Mutating an antibody Fv against TusB

The target was the tRNA 5-methylaminomethyl-2-thiouridine synthase TusB from Pseudohongiella nitratireducens.

Target sequence: MTTLHMIASSAHSRDGMADCLALLSPGDGVVLMEEGVLALSRPGLEILQLLAEKLGTSDALYYMQDDLLARGLSAPPDWQGIDMNRLVELHCQHDKSLTWY

Starting Fv, numbered sequentially along each chain: VH: DVQLQESGPSLVKPSQTLSLTCSVTGDSVSRRIWSWIRKFPGNRLEYMGYVVDEELPKYNPSLKSRISITRDTSKNQYYLDLNSVTTEDTATYYCANFNLDYWGQGTLVTVSA VL: DIVLTQSPATLSVTPGNSVSLSCRASQSIDDDLHWYQQKSHESPRLLIKFADELESGIPSRFSGSGSGTDFTLSINSVETEDFGMYFCQQGYESPYTFGGGTKLEIK

This is the structural model for those sequences.
Amino acid sequence: MTTLHMIASSAHSRDGMADCLALLSPGDGVVLMEEGVLALSRPGLEILQLLAEKLGTSDALYYMQDDLLARGLSAPPDWQGIDMNRLVELHCQHDKSLTWY
Amino acid sequence: DVQLQESGPSLVKPSQTLSLTCSVTGDSVSRRIWSWIRKFPGNRLEYMGYVVDEELPKYNPSLKSRISITRDTSKNQYYLDLNSVTTEDTATYYCANFNLDYWGQGTLVTVSA
Amino acid sequence: DIVLTQSPATLSVTPGNSVSLSCRASQSIDDDLHWYQQKSHESPRLLIKFADELESGIPSRFSGSGSGTDFTLSINSVETEDFGMYFCQQGYESPYTFGGGTKLEIK
Repeated sequence: MTTLHMIASSAHSRDGMADCLALLSPGDGVVLMEEGVLALSRPGLEILQLLAEKLGTSDALYYMQDDLLARGLSAPPDWQGIDMNRLVELHCQHDKSLTWY
Repeated sequence: DVQLQESGPSLVKPSQTLSLTCSVTGDSVSRRIWSWIRKFPGNRLEYMGYVVDEELPKYNPSLKSRISITRDTSKNQYYLDLNSVTTEDTATYYCANFNLDYWGQGTLVTVSA
Repeated sequence: DIVLTQSPATLSVTPGNSVSLSCRASQSIDDDLHWYQQKSHESPRLLIKFADELESGIPSRFSGSGSGTDFTLSINSVETEDFGMYFCQQGYESPYTFGGGTKLEIK
């Protein structure tokens, strides 16, 4: 059973991202959205690196492109920019979803 | 509410392994990232490390290969093992979550011959 | 490692007066600086996260400010239960580190 994790909380909500990391399993996906994209302003942030380590890949790390652009941010090359259509596809590709505020 | 309680010996001889248990209540140990912190005489605090899961512990480089942090989800506990202790490892040891907003009461461990 | 230097080491104050405690980082840590209180025989208690965000349940007489390298914890109208040790802690870069502490004591 796989989960799509959506992180919508600001970078200051470290508990949400840490709790997401604790539950993360190989085969899951992670999407940064809304204020959650602010984490990408610090691409060396240890918890972001741990997400890739726990998944065993960076191919399942996503961000909502419009949310990033609205905040004037750039993303590391190993994170995948997506739109709403792609998000719908990801929801269909996973057994359930969790949102972290 | 989440509560943390340290347990283990209060006295350890040099060269032995210091082993501590943190018992977690009010949440599952599998739902959070858990850490160990110690406070030396003289009020110096050290973040020792944390465990994300059985395959992903992270340790302070100052402790090198002496430290191990593990967990047992069936007992709802996580553990600290510190090998080859010296008197300089005398400290109060705390369990806490990753972001340090839940702390145990602390346990003083003295390393003495 | 990022060094956090707290000053003063000891601060004597009469209850009812206001104080400010300083924490300086050896490099920029953005706002990833957190403040803890530790009273005798107790574990540390989180007061302020991310430089200026008051933790739930902490009295509003506590406030934090700063970013980059210079950070301040302010206590408006110190109460007798506020005496004890205060530590800053950075979560910006591993290994995470603490300042050396400021002892707040009654004058």

All structures and mutation effects here came from computational predictions, not measurements.

1. The first round paired VL E53N with VL Y92F. VL E53 hydrogen-bonded to and lay against target H12, while VL Y92 rested on target R42. Predicted affinity was essentially unchanged, and the starting design stayed. Both replacements preserved those contacts, VL F92 added a backbone hydrogen bond to target R42, and VL D32 gained packing there. Apparently neither the carboxylate nor the tyrosine hydroxyl was essential.

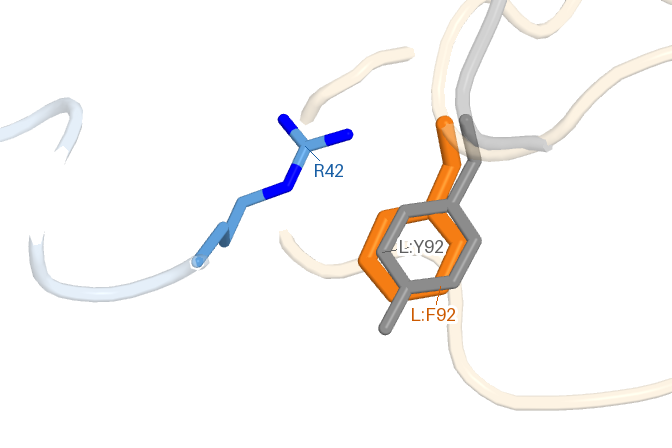
VL Y92F beside target R42, with the old side chain in gray, the new one in orange and the target in blue. Dashes in these pictures mark polar contacts in a single prediction; the text follows the consensus of the predictions, so the two can differ.

2. VH Y50L and L56W changed two CDR-H2 residues. VH Y50 hydrogen-bonded to target E46 and touched target L50, and VH L56 lay across target L50, E53 and K54. The pair scored far below the starting design. The Fv could not be placed reliably on the target, so there were no contacts to interpret. Tryptophan may have been too bulky, but the two effects could not be separated.

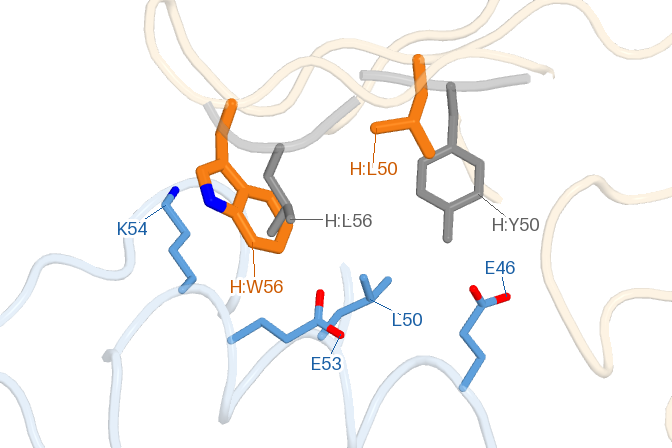
VH L56W and Y50L with target E46, L50, E53 and K54.

3. Next came VH K58Y and VL E53L. The lysine formed a salt bridge with target E53 and leaned on target L50, while the glutamate hydrogen-bonded to target H12. The mutations were predicted to weaken binding and were dropped. VH Y58 found no stable contact, and VL L53 only grazed target H12. Giving up both polar interactions with so little in return probably explained the loss.

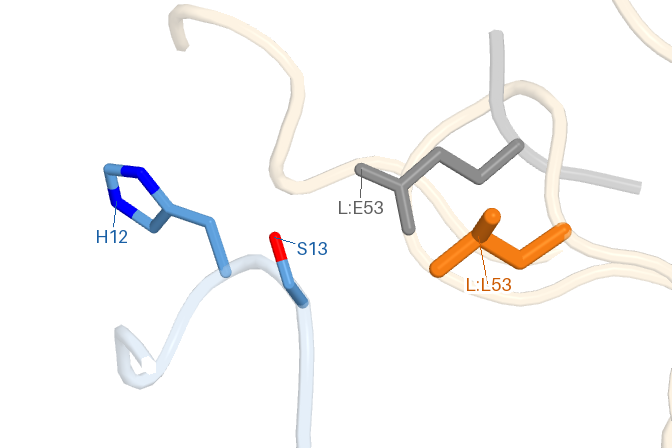
VL E53L near target H12 and S13.

4. This round combined VH D53E, VL D31Q and VL Y96L. The original residues made, respectively, a salt bridge to target K54 and hydrogen bonds to target H12 and E46. Predicted affinity fell relative to the starting design. All three interactions disappeared, as did the hydrogen bond from VL E53 to target H12. VH E53 still touched target K54, suggesting that the right charge on a longer side chain need not preserve a salt bridge.

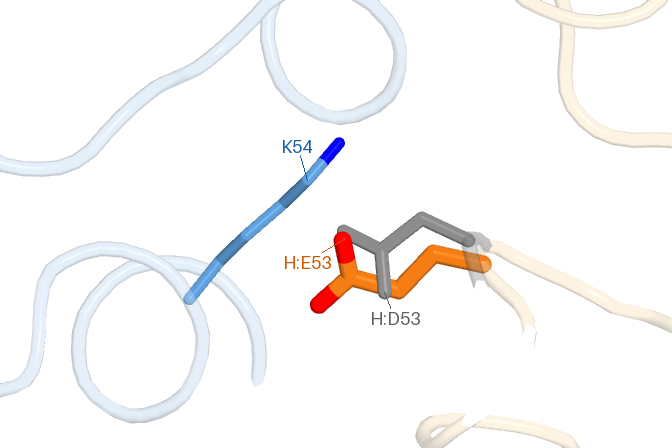
VH D53E next to target K54.

5. VH I33V shortened a side chain that sat against target A18, L21 and A22, and VH Y50T removed the tyrosine contacting target E46 and L50. The variant scored about level with the starting design and was not adopted. VH V33 still reached target L21 and A22, whereas VH T50 made no lasting contact. The tyrosine thus seemed dispensable here, so its loss alone was an unlikely explanation for round 2.

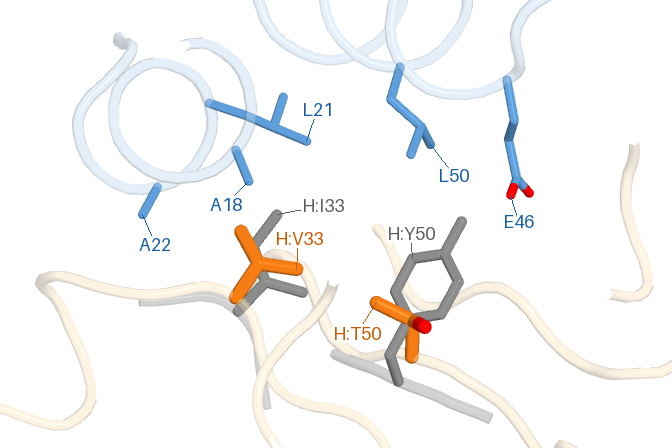
VH I33V and Y50T with target A18, L21, A22, E46 and L50.

6. VH D53F, VH D101L and VL G91Y went in together. VH D53 paired with target K54, VH D101 sat near the similarly charged target D15, and VL G91 had no regular partner on the target. The combination was predicted to diminish binding sharply. No dependable binding geometry emerged. Losing the salt bridge or crowding the glycine site may have outweighed any relief of charge repulsion.

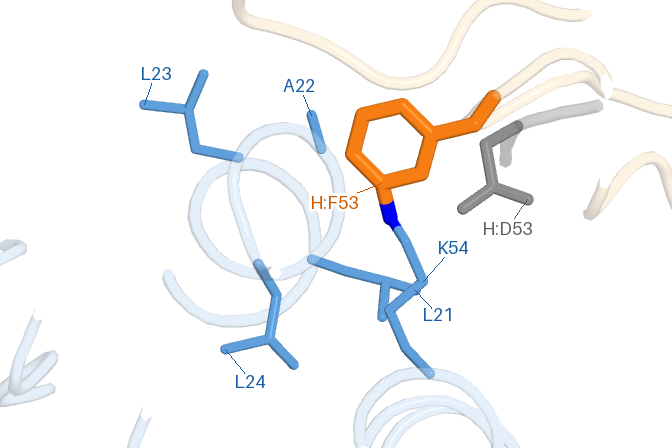
VH D53F among target L21, A22, L23, L24 and K54.

7. In CDR-H1, VH S30I was combined with VH I33V. The serine only brushed target A22 and L23, while the original isoleucine contacted target A18, L21 and A22. Predicted affinity rose, making this the best design so far. VH I30 remained peripheral, and VH V33 rested on target A22 alone. These contacts did not explain the gain, and neither mutation was tested by itself.

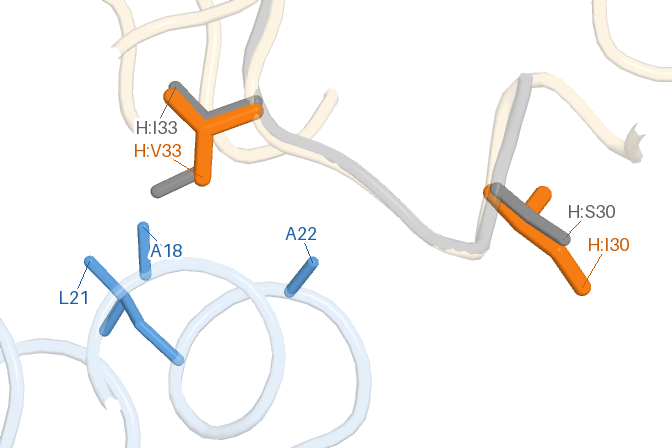
VH I33V and S30I alongside target A18, L21 and A22.

8. On that new background came VH D53H, N97H and F98M. VH D53 had been the partner of target K54, VH N97 skimmed target D15, and VH F98 pressed against target A18. The result scored far below the best design so far. Its placement was too uncertain to read, although histidine would not be expected to replace an acid opposite lysine, and methionine lacked the flat ring of phenylalanine.

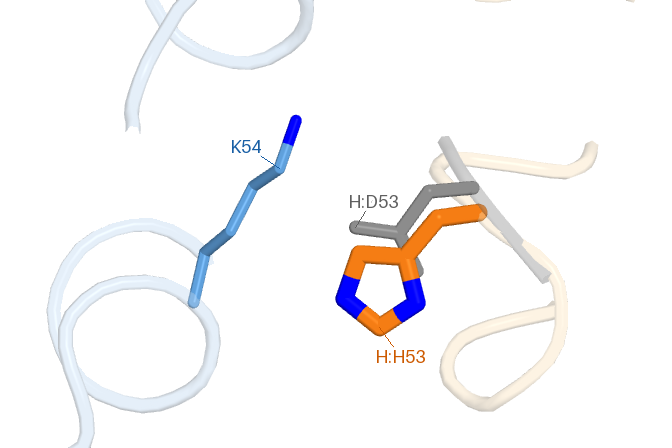
VH D53H with target K54.

9. VH Y50R and VL E53T replaced the tyrosine contacting target E46 and L50 and the glutamate hydrogen-bonded to target H12. Predicted affinity fell steeply, and both were discarded. The model settled on no convincing complex. Arginine might look attractive opposite target E46, but a long, charged side chain could fit poorly beside target L50 and VH K58, where the smaller threonine had been tolerated. The VL mutation could also have been responsible.

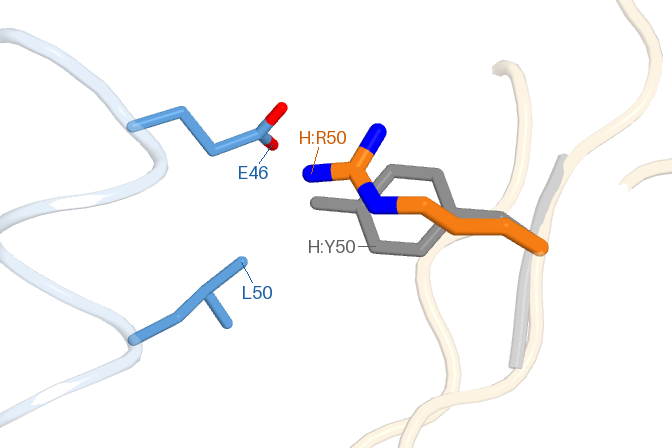
VH Y50R superimposed on the earlier design's pose, with target E46 and L50.

10. This round introduced VH R32G, VL D31G and VL D32E. VH R32 and VL D32 formed salt bridges with target D19 and R42, respectively, and VL D31 hydrogen-bonded to target H12. The set was predicted to weaken binding greatly and was not kept. Without a trustworthy structure, the cause remained a guess: several polar anchors changed at once, and the glycines may have loosened both CDR1 loops.

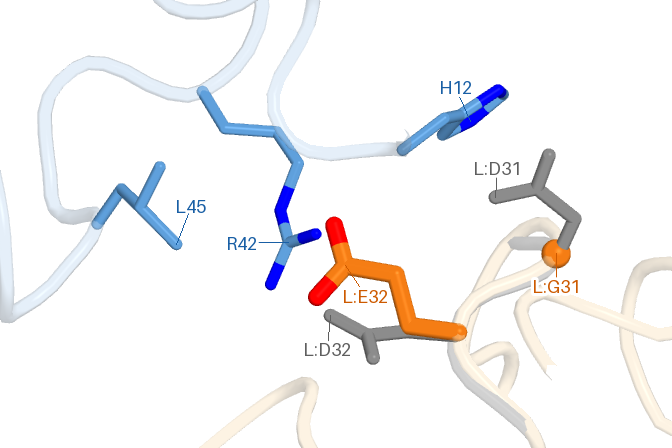
VL D32E and D31G overlaid on the earlier design's pose, with target H12, R42 and L45.

11. VH I30G and L56A trimmed a residue at the fringe of target A22 and L23 and another spanning target L50, E53 and K54. This variant scored far below the round 7 design. VH G30 stayed marginal, VH A56 no longer held contact with the target, and VL Y92 lost a backbone hydrogen bond to target R42. The missing leucine packing was the likeliest cause, though added flexibility from glycine could have contributed.

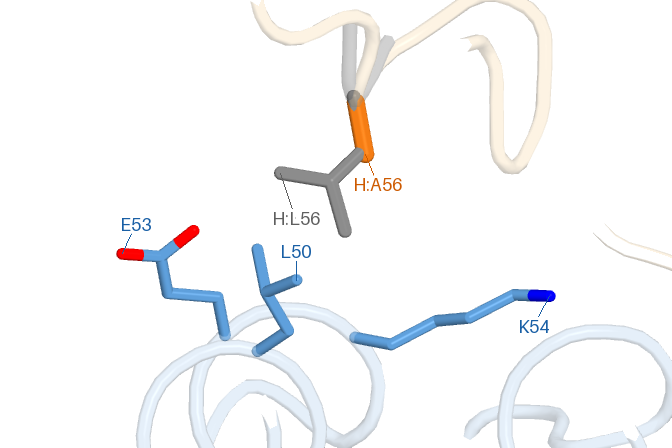
VH L56A facing target L50, E53 and K54.

12. VH F98Y and N99A were tried with VL F50N. VH F98 contacted target A18, VH N99 packed against target R14 and made hydrogen bonds to it involving the backbones, and VL F50 covered target A11, H12 and R14. Together they were predicted to boost binding, and all were carried forward. VH Y98 now reached target I47 as well as A18, VH A99 only skirted target R14 and D15, and VL N50 retained target H12. Elsewhere, VH V33 shifted from target A22 to A18, and VL Y96 lost its hydrogen bond to target E46. Broader aromatic packing or less crowding around target R14 may have helped, but no single mutation could be credited.

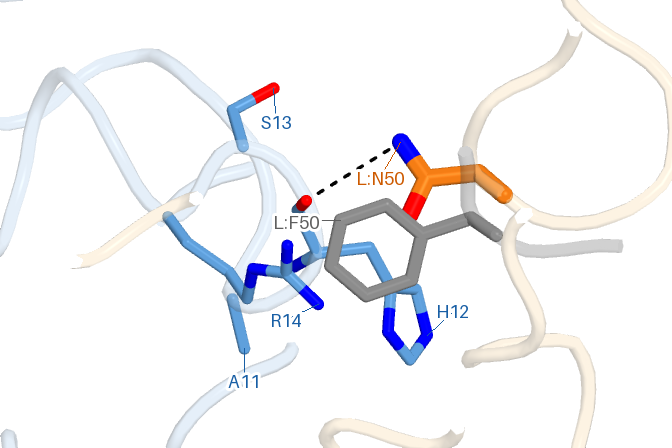
VL F50N beside target A11, H12, S13 and R14.

13. VH V33I and A99N restored two starting residues. The valine sat on target A18, and the alanine made only glancing contact with target R14 and D15. Predicted affinity fell compared with the round 12 design. Yet VH I33 contacted target A18, L21 and A22, VH N99 hydrogen-bonded to target D15, and VL Y96 regained its bond to target E46. The added contacts did not account for the decline, which might have reflected strain or the cost of burying an amide.

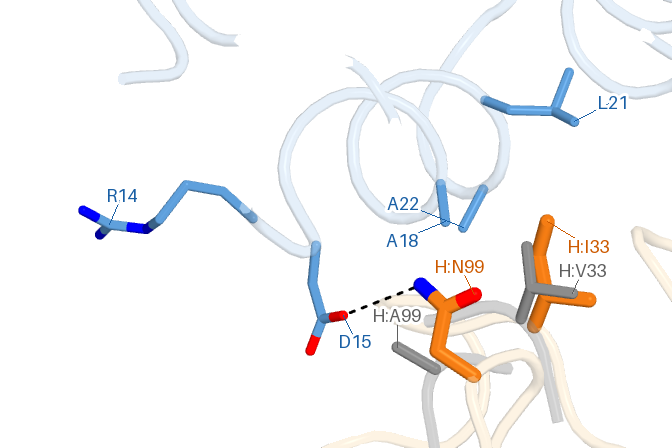
VH V33I and A99N with target R14, D15, A18, L21 and A22.

14. VH L56D and VL Y92E put acids in place of the leucine lying on target E53 and K54 and the tyrosine engaging target R42 through packing and a backbone hydrogen bond. They were predicted to diminish binding severely. No reliable bound arrangement was found. Nearby positive charges apparently did not compensate for lost packing, and target E53 may have repelled the aspartate.

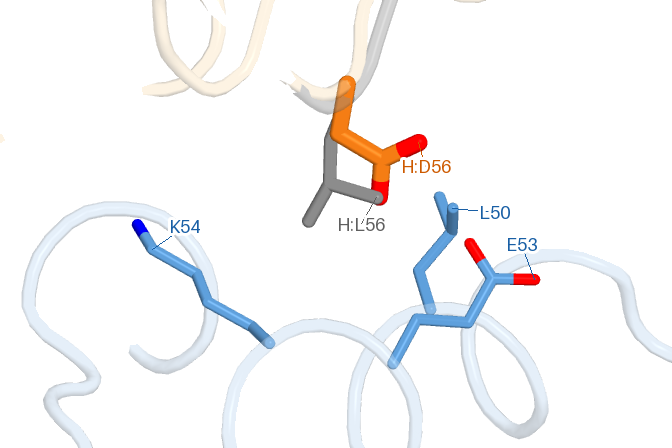
VH L56D near target L50, E53 and K54.

15. VH D101H replaced the acid close to target D15, and VL Q89E altered a residue just within reach of target R14. Predicted affinity held about steady, so the best design so far stayed. VH H101 touched and hydrogen-bonded to target D15, and VL E89 formed a salt bridge with target R14. VH D53, VH K58 and VL Y96 also gained interactions, while VH Y98 lost target I47. That loss, or the cost of stripping water from polar groups, may have cancelled the gains.

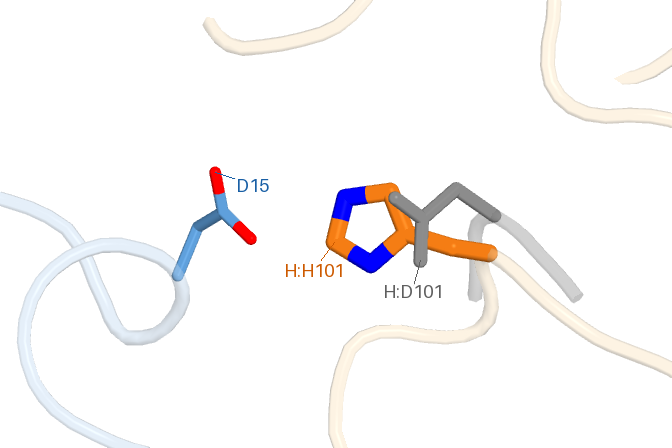
VH D101H next to target D15.

The best design overall came from round 12 and scored far above the start. It carried VH S30I, I33V, F98Y and N99A, plus VL F50N, and its interface was predicted with confidence.

Final sequence: VH: DVQLQESGPSLVKPSQTLSLTCSVTGDSVIRRVWSWIRKFPGNRLEYMGYVVDEELPKYNPSLKSRISITRDTSKNQYYLDLNSVTTEDTATYYCANYALDYWGQGTLVTVSA VL: DIVLTQSPATLSVTPGNSVSLSCRASQSIDDDLHWYQQKSHESPRLLIKNADELESGIPSRFSGSGSGTDFTLSINSVETEDFGMYFCQQGYESPYTFGGGTKLEIK

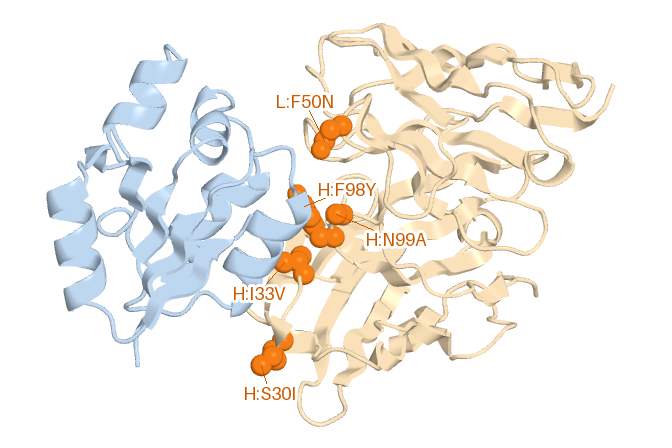
The final complex, with the target in pale blue, the Fv in pale orange and side chains that differ from the start as orange spheres.

Against this target, the predictions favored hydrophobic packing on its helices, flanked by well-matched polar groups. The packing came from valines at VH 33 and 52 against target A18 and L21, respectively, tyrosine at VH 98 against target A18 and I47, and leucine at VH 56 along target E53 and K54. The salt bridges called for arginine at VH 32 opposite target D19, and aspartates at VH 53 and VL 32 opposite target K54 and R42. Hydrogen bonds linked VL D31 to target H12, VL H34 to target R14, and both VH Y50 and VL S94 to target E46. Either tyrosine or phenylalanine suited VL 92, while isoleucine at VH 30, alanine at VH 99 and asparagine at VL 50 were favored as parts of combinations.

The predictions disfavored every variant that replaced VH L56 or VH D53, although each carried other mutations too. They also argued against removing several polar anchors at once or trading packing residues for charges merely because an opposite charge lay nearby. Extra contacts alone were no assurance of higher predicted affinity.